# Refining an antibody Fv against the ribonuclease P protein

The target was the protein component of ribonuclease P from Bacillota, part of the enzyme that trims precursor tRNAs. The site centred on small, mostly nonpolar loop residues, bordered by a phenylalanine and charged side chains from nearby strands and a helix.

Target sequence: MRAETLQRNEEFQELYRHGRSYVGRCVVVYALARGAGGTRVGFTVGKKVGHAVERNRVRRRLREIYRLLYPELASGFDLVIVARGRAKAAPHGVLAGELKGLLRRAGVLAGEEKNA

Starting Fv: VH: DVQLQESGPSLVKPSQTLSLTCSVTGDSIRNQIWSWIRKFPGNRLEYMGYVGGGGDEFYNPSLKSRISITRDTSKNQYYLDLNSVTTEDTATYYCANLGKGYWGQGTLVTVSA VL: DIVLTQSPATLSVTPGNSVSLSCRASQSVSNYLHWYQQKSHESPRLLIKYASQSLSGIPSRFSGSGSGTDFTLSINSVETEDFGMYFCQQSLSMNLTFGGGTKLEIK

Backbone model:
Amino acid sequence: MRAETLQRNEEFQELYRHGRSYVGRCVVVYALARGAGGTRVGFTVGKKVGHAVERNRVRRRLREIYRLLYPELASGFDLVIVARGRAKAAPHGVLAGELKGLLRRAGVLAGEEKNA
Amino acid sequence: DVQLQESGPSLVKPSQTLSLTCSVTGDSIRNQIWSWIRKFPGNRLEYMGYVGGGGDEFYNPSLKSRISITRDTSKNQYYLDLNSVTTEDTATYYCANLGKGYWGQGTLVTVSA
Amino acid sequence: DIVLTQSPATLSVTPGNSVSLSCRASQSVSNYLHWYQQKSHESPRLLIKYASQSLSGIPSRFSGSGSGTDFTLSINSVETEDFGMYFCQQSLSMNLTFGGGTKLEIK
């Protein structure tokens, strides 16, 4: 299953203006419920991460983590995932755990259920 | 195949609470956004709100003091409660998952003395 | 609220001809504009999402265009099954709103 992506800069700007932000040490998630279509994602890598090679590596790592989570995500959201400077050196497990936790806080991924 | 079916009273008296159930078969409601939409006489559609997988909710501000959308994942159902109805609440009510394009058939609710 | 104004209210057309339906938003909705068809006694059916994205199972004669405040649904060579109501709906804001609709009817 292939994740849908934001296609236009204008879509990123709407998330920054109107989305709810969920902030982690390495990553920020902006989320906005749209109610139409599948969940879509855009990735932004902050300049504090480094030069193009470092930024591309971090972007690729976040895309891969997201790709593995995608089947579990609720539909109908637009997301922007922003890598912060700390993401450059973060171990894979730290990045993956943080992204997963932020998506839960955003309501895009089921949290711990009120299970018996 | 996924099906959504609305159920509840077809006639409600003014000042009472309108309560509807959406029963979902063929998919789990756990990780989804579940909406209510109504269509008034004259074909005007109004988005009422949603409840989502993480406990997220949104209610149309025009209804905010009167509306509640809740869910029961063990029954795979979600619910609309609209308090203090008037004749202006007469409409066809739809449950929907707009992200996946699923709509119920709609149920007409008449508010009349 | 973001108000969506659809025009014309009613559009009469002979099958085989092409038509365009207009939706105008009271403020920019970017490309967060979707089109639905609703025939008598049926639920709304999504035709076009995000202004211009086609959907599986929707005939190719339906297409959408526009961005910002002005949007168009085009139906190339209208067929008899296309008569009914058409609504636009914006999703820029979580308070989703619908247009008042255009009735497409046989001339």
């Amino acid at each position: 299953m292939r994740a849908e992506t934001l296609q236009r800069n204008e879509e990123f700007q709407e998330l920054y203006r109107h989305g709810r932000s969920y902030v982690g040490r390495c990553v920020v998630v902006y989320a906005l419920a749209r109610g139409a279509g599948g969940t879509r994602v855009g990735f932004t890598v902050g300049k504090k991460v480094g030069h193009a090679v470092e930024r591309n590596r971090v972007r690729r790592r976040l895309r891969e983590i997201y790709r593995l989570l995608y089947p579990e995500l609720a539909s109908g959201f637009d997301l922007v995932i922003v890598a912060r400077g700390r993401a450059k050196a973060a171990p894979h497990g730290v990045l993956a755990g943080e992204l997963k936790g932020l998506l839960r806080r955003a309501g895009v991924l089921a949290g711990e259920e009120k299970n018996a | 195949d996924v099906q959504l079916q609305e159920s509840g009273p077809s006639l409600v008296k003014p000042s009472q609470t309108l309560s509807l159930t959406c029963s979902v078969t063929g998919d789990s409601i756990r990780n989804q956004i579940w909406s209510w939409i109504r269509k008034f006489p004259g074909n005007r559609l109004e988005y009422m709100g949603y409840v989502g997988g993480g406990g997220d909710e949104f209610y149309n501000p025009s209804l905010k003091s009167r509306i509640s959308i809740t869910r029961d994942t063990s029954k795979n159902q979600y619910y609309l409660d609209l308090n203090s109805v008037t004749t202006e609440d007469t409409a066809t009510y739809y449950c929907a998952n707009l992200g996946k394009g699923y709509w119920g058939q709609g149920t007409l609710v008449t508010v009349s003395a | 609220d973001i108000v969506l104004t659809q025009s014309p209210a009613t559009l009469s057309v002979t099958p085989g001809n092409s038509v365009s339906l207009s939706c105008r938003a009271s403020q920019s909705v970017s490309n967060y504009l979707h089109w639905y068809q609703q025939k008598s006694h049926e639920s709304p059916r999504l035709l076009i999402k995000y202004a211009s994205q086609s959907l599986s199972g929707i005939p190719s004669r339906f297409s959408g265009s526009g961005s910002g405040t002005d949007f168009t649904l085009s139906i190339n060579s209208v067929e008899t099954e296309d008569f009914g109501m058409y609504f636009c709906q914006q999703s820029l804001s979580m308070n989703l709103t619908f247009g008042g609709g255009t009735k497409l009817e046989i001339k």

Binder residues are labelled heavy or light, and numbering is sequential along each chain rather than by an antibody scheme. All structures were modelled, so every effect on binding is a prediction rather than a measurement.

## Round 1: heavy N31->I

With heavy N31->I, predicted binding was stronger, and this became the working design. In CDR-H1, the asparagine had rested against target A110, whereas isoleucine also reached target A74, V108 and L109. That nonpolar patch probably suited a branched hydrocarbon better than an amide. Next door, heavy Q32 gained a hydrogen bond to the backbone of target S75.

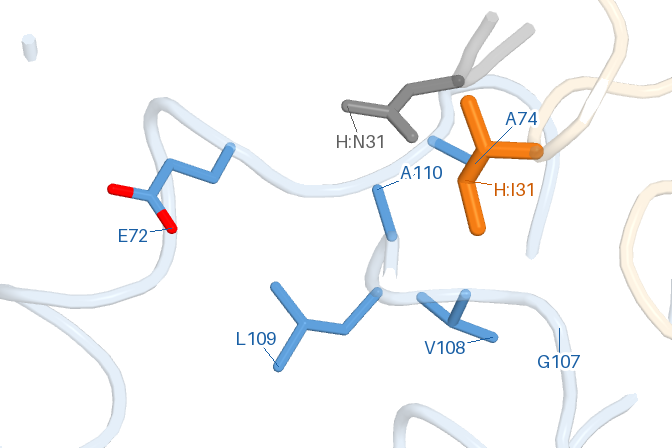
Heavy N31->I near target A74, V108, L109 and A110, with the old side chain gray, the new one orange and target residues blue. Dashes in these pictures mark polar contacts in a single prediction; some don't hold up in repeat predictions, and the text doesn't count them.

## Round 2: heavy I31->T

Heavy I31->T was predicted to bind worse, so isoleucine stayed. Threonine held target A110 but gave up A74, V108 and L109, suggesting that it was too small and polar to cover the patch.

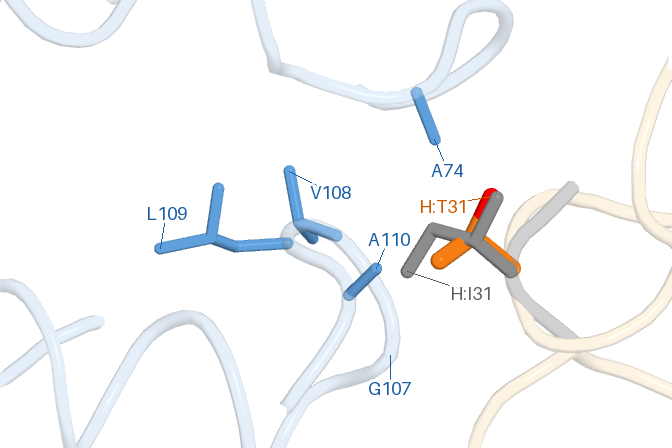
Heavy I31->T beside target A74, V108, L109 and A110.

## Round 3: light N31->D

Light N31->D was expected to be a much stronger binder and was carried forward. This CDR-L1 residue exchanged a hydrogen bond with target E11 for a salt bridge with target R40. The new carboxylate lay close to the similarly charged target E11, but pairing with the arginine apparently outweighed the repulsion.

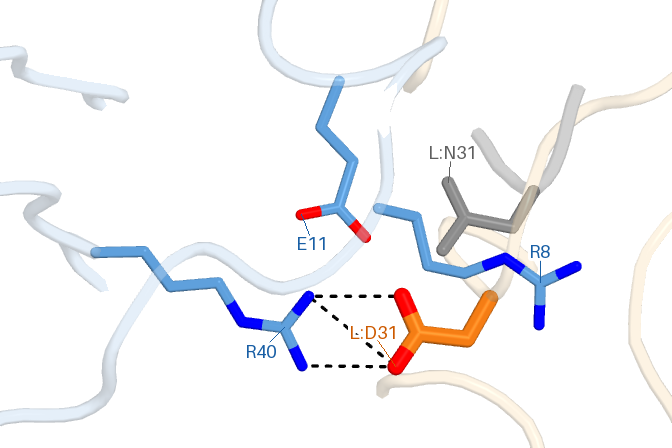
Light N31->D with target R8, E11 and R40.

## Round 4: light Y32->A + light Q53->N

Predicted binding was far weaker with light Y32->A + light Q53->N, and neither change was kept. The CDR-L1 tyrosine had lain against target E11, R34 and D78, hydrogen bonding to the last, while the CDR-L2 glutamine had bonded to target E4. The variant could not be placed reliably on the target. Losing the ring was a plausible cause, though the paired changes left the blame unsettled.

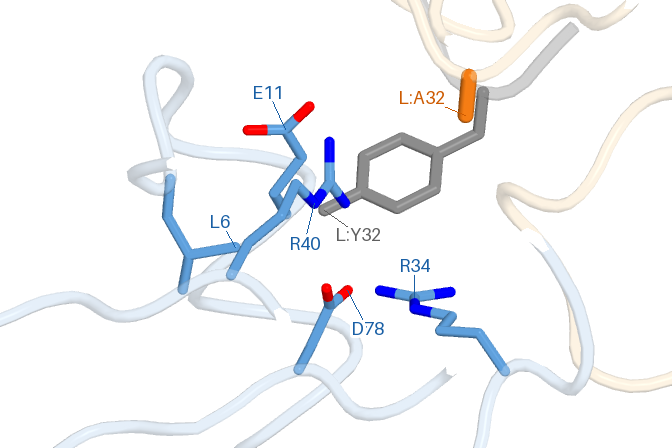
Light Y32->A with target E11, R34, R40 and D78.

## Round 5: heavy G99->N

Heavy G99->N was inferior by the score, and glycine remained. In CDR-H3, the glycine had only skirted the target loops around A36 and S75. Asparagine pressed against target A36, S75 and G76 and formed hydrogen bonds with S75 and, through its backbone, G37. However, heavy Q32 lost its bond to target S75, and heavy I33 left target G35. The new contacts may have cost more than they supplied.

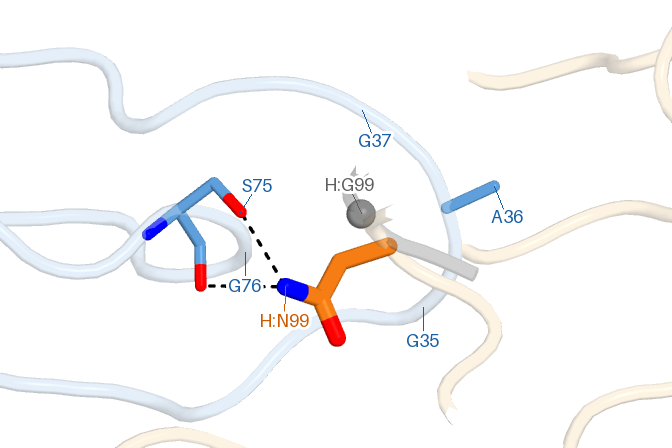
Heavy G99->N among target A36, G37, S75 and G76.

## Round 6: heavy G54->D + light Y32->T

The pair heavy G54->D + light Y32->T was predicted to bind worse and was dropped. The CDR-H2 aspartate found no lasting partner where glycine had brushed target G107. Threonine merely grazed target R40, giving up the tyrosine's contacts with target E11, R34 and D78. That loss seemed the likelier cause, although either change could have contributed.

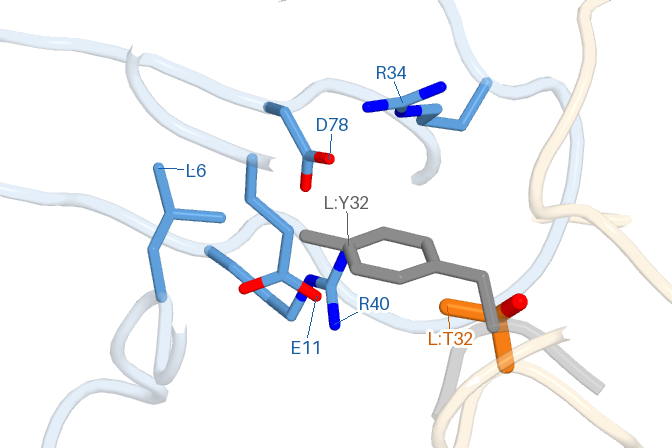
Light Y32->T near target E11, R34, R40 and D78.

## Round 7: light D31->K

Light D31->K was expected to be a far weaker binder, so aspartate was retained. Reversing the charge removed the salt bridge to target R40 and put lysine near target R8, and the Fv shifted on the target. With aspartate ahead of both asparagine and lysine, this position appeared to favor negative charge.

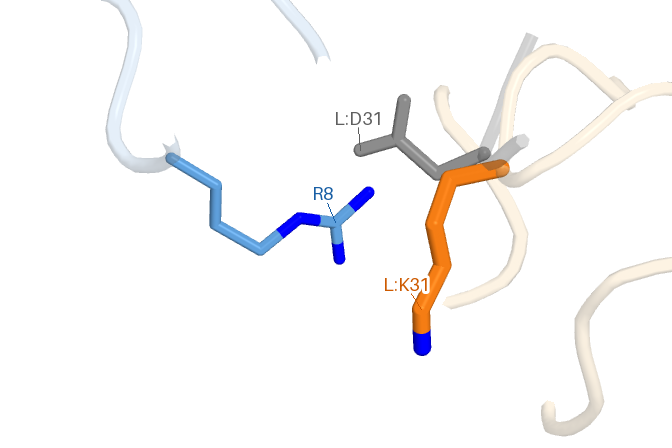
Light D31->K near target R8, with the old binder laid onto the new pose.

## Round 8: heavy G99->E

For heavy G99->E, predicted binding was much weaker, and the working design stood. No dependable arrangement of the complex emerged, leaving the glutamate's contacts unknown. Since asparagine had also fared poorly, the target loops that glycine skirted probably left little room for a side chain, especially a charged one.

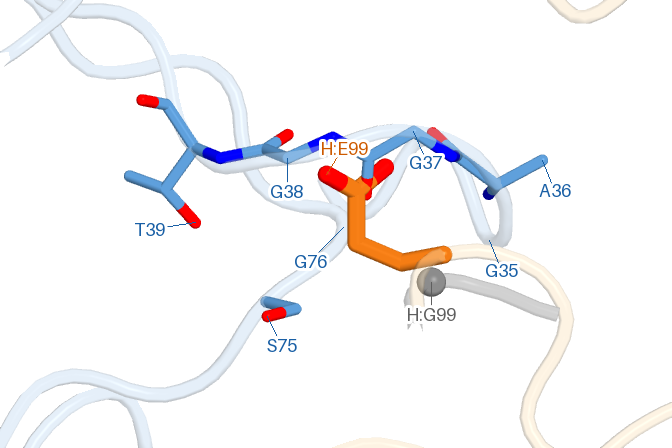
Heavy G99->E laid onto the earlier design's pose, near target G35 through T39, S75 and G76.

## Round 9: heavy D56->L

Heavy D56->L was predicted to bind better and joined the working design. The CDR-H2 aspartate had made no consistent contact, while leucine settled against target F77. Covering that aromatic ring with hydrocarbon plausibly more than repaid the hydrogen bonds lost elsewhere, including that between light Q53 and target E4.

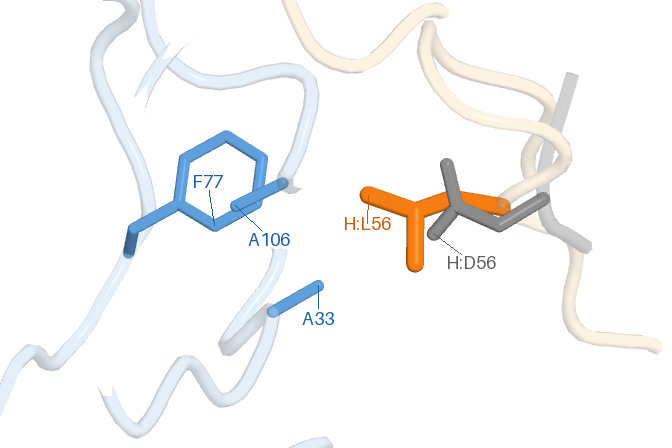
Heavy D56->L with target A33, F77 and A106.

## Round 10: heavy G52->A

Heavy G52->A was far inferior by the score and was discarded. Neither residue at this CDR-H2 position held on to the target, so direct contacts did not explain the result. Elsewhere the interface rearranged, and light D31 lost its salt bridge to target R40. The loop may have needed glycine's small size or backbone freedom.

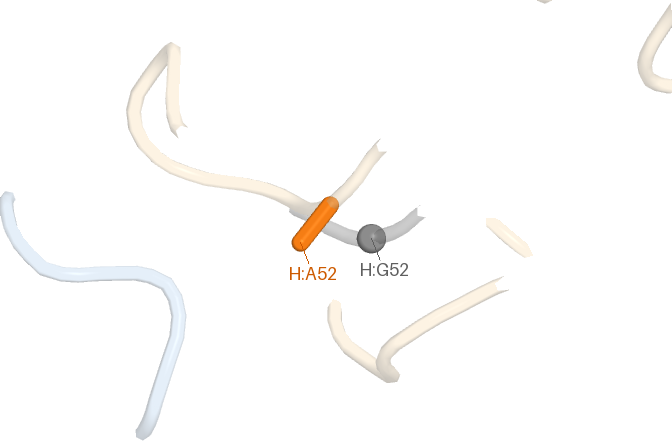
Heavy G52->A, with no target residue close enough to be drawn.

## Round 11: heavy I31->V + light M94->Q

Together, heavy I31->V + light M94->Q gave weaker predicted binding, and both were set aside. Valine kept target A110 and picked up G107 but lost A74 and L109. In CDR-L3, glutamine lay against target L32, where methionine had only grazed target A33. Poorer coverage of the nonpolar patch would fit the earlier results at heavy 31, but this round did not separate the changes.

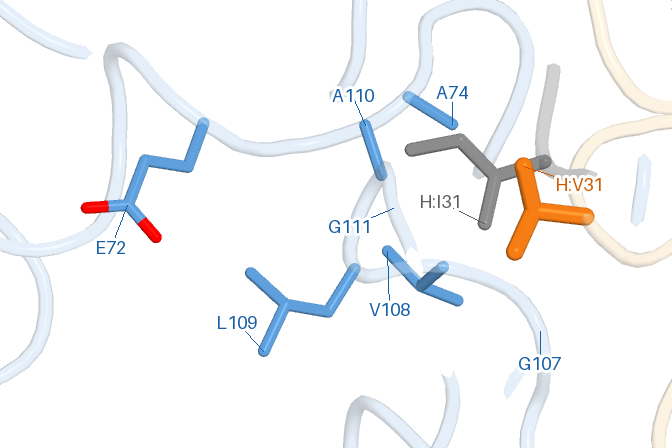
Heavy I31->V beside target A74, G107, L109 and A110.

## Round 12: heavy L56->Q

Heavy L56->Q was expected to be a weaker binder, so leucine stayed. Packing against target F77 gave way to glancing contacts with target R20, Y22, F77 and A106. As with aspartate, a polar side chain seemed a poorer partner for the ring.

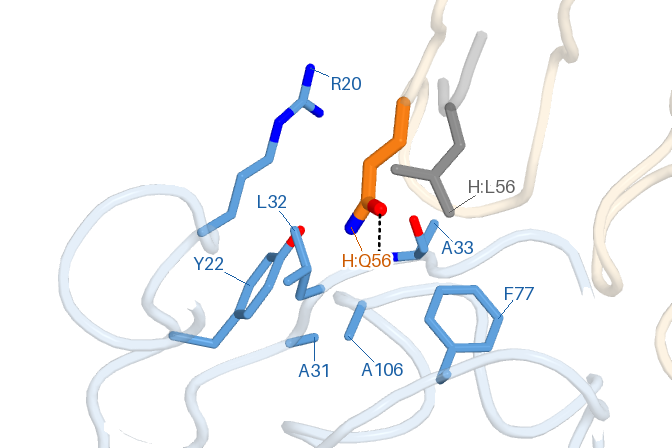
Heavy L56->Q among target R20, Y22, F77 and A106.

## Round 13: heavy I33->S

Heavy I33->S was predicted to bind far worse and was not adopted. This CDR-H1 isoleucine had spanned target A33, G35, G76 and F77, and with serine the model gave no trustworthy placement. A small hydroxyl side chain presumably could not replace the hydrophobic bulk bridging those target segments.

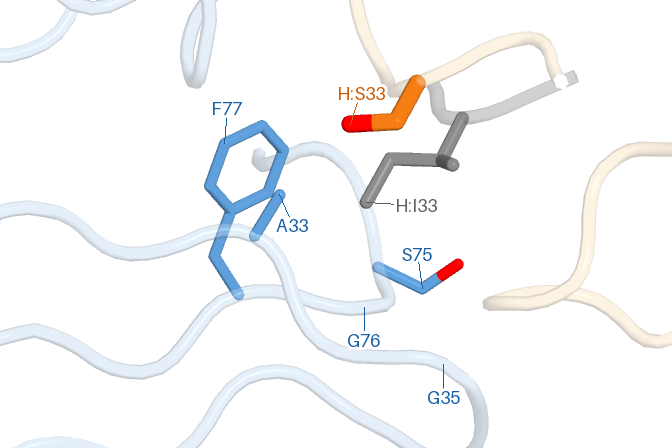
Heavy I33->S with target A33, G35, G76 and F77.

## Round 14: light S30->M + light S93->T

Light S30->M + light S93->T was inferior by the score, leaving the working design unchanged. In CDR-L1, serine's hydrogen bond to target E11 was replaced by methionine lying across target E10, E11 and E14. The CDR-L3 threonine just reached target R34, where serine had lacked a regular partner. A greasy side chain may have been ill suited to that acidic surface, though its effect was not isolated.

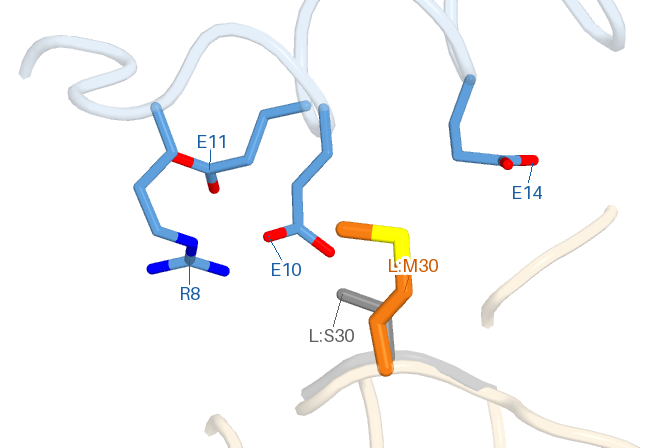
Light S30->M near target E10, E11 and E14, with the old binder laid onto the new pose.

## Round 15: light Y32->S

Predicted binding was weaker with light Y32->S, and tyrosine was kept. Serine hydrogen bonded to target R40 but surrendered the packing against target E11, R34 and D78, along with the bond to D78. Made alone, this change supported what the alanine and threonine variants had suggested: small residues could not match tyrosine's reach and broad face.

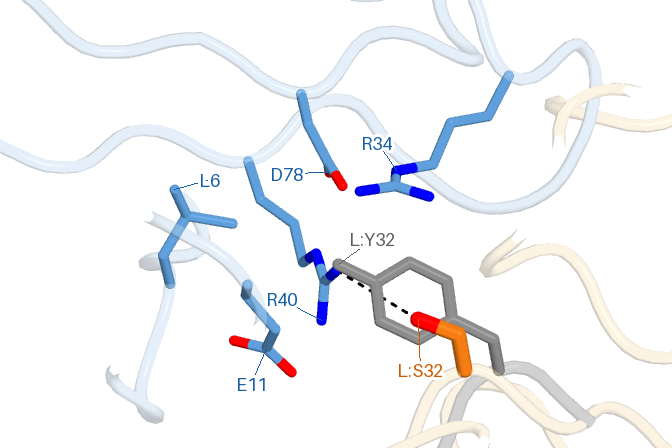
Light Y32->S beside target E11, R34, R40 and D78.

## Round 16: heavy I29->V + light L92->R

Heavy I29->V + light L92->R was superior by the score, and both changes were kept. Heavy 29, in CDR-H1, made no persistent target contact before or after. In CDR-L3, arginine preserved leucine's backbone hydrogen bond to target R34 and added a salt bridge to target E14, despite approaching R34's positive charge. Light Y32 also gained hydrogen bonds to target R34 and R40. The salt bridge was an appealing explanation, but neither change was tested alone.

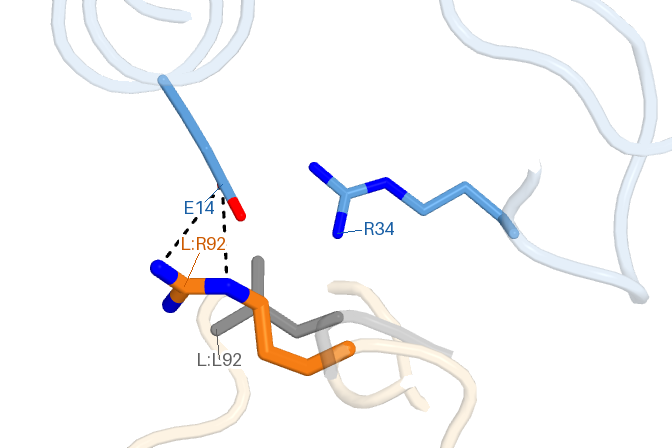
Light L92->R with target E14 and R34.

## The resulting design

The best design came from round 16 and carried heavy I29->V + heavy N31->I + heavy D56->L + light N31->D + light L92->R. It was predicted to bind far better than the starting Fv, and its interface was modelled with confidence.

Final Fv: VH: DVQLQESGPSLVKPSQTLSLTCSVTGDSVRIQIWSWIRKFPGNRLEYMGYVGGGGLEFYNPSLKSRISITRDTSKNQYYLDLNSVTTEDTATYYCANLGKGYWGQGTLVTVSA VL: DIVLTQSPATLSVTPGNSVSLSCRASQSVSDYLHWYQQKSHESPRLLIKYASQSLSGIPSRFSGSGSGTDFTLSINSVETEDFGMYFCQQSRSMNLTFGGGTKLEIK

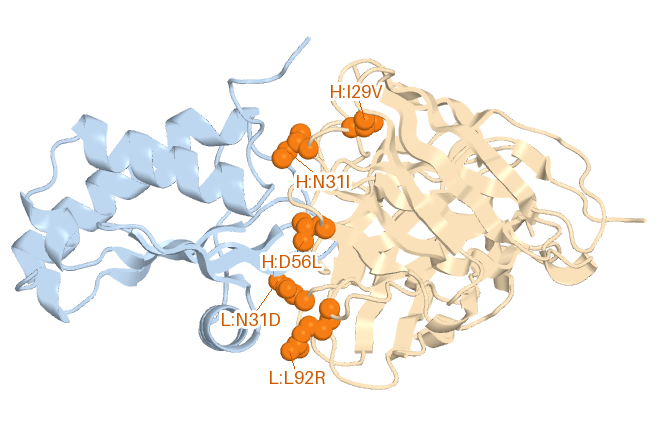
The whole final complex, with the target pale blue, the binder pale orange and side chains that differ from the start as orange spheres.

## What the predictions favored

On the heavy chain, the predictions favored branched hydrophobic residues: isoleucine at 31 over target A74 and V108 through A110, isoleucine at 33 across target G35, G76 and F77, and leucine at 56 against target F77. On the light chain, they favored aspartate at 31 facing target R40 and tyrosine at 32 among target R34, R40 and D78. Arginine at light 92, facing target E14, had support only as part of a pair.

They argued against smaller or polar replacements at those hydrophobic positions, a positive charge at light 31, a small residue at light 32 and, less certainly, methionine at light 30. They also favored leaving glycine at heavy 52 and 99, where every side chain tried weakened predicted binding, even one that made new contacts.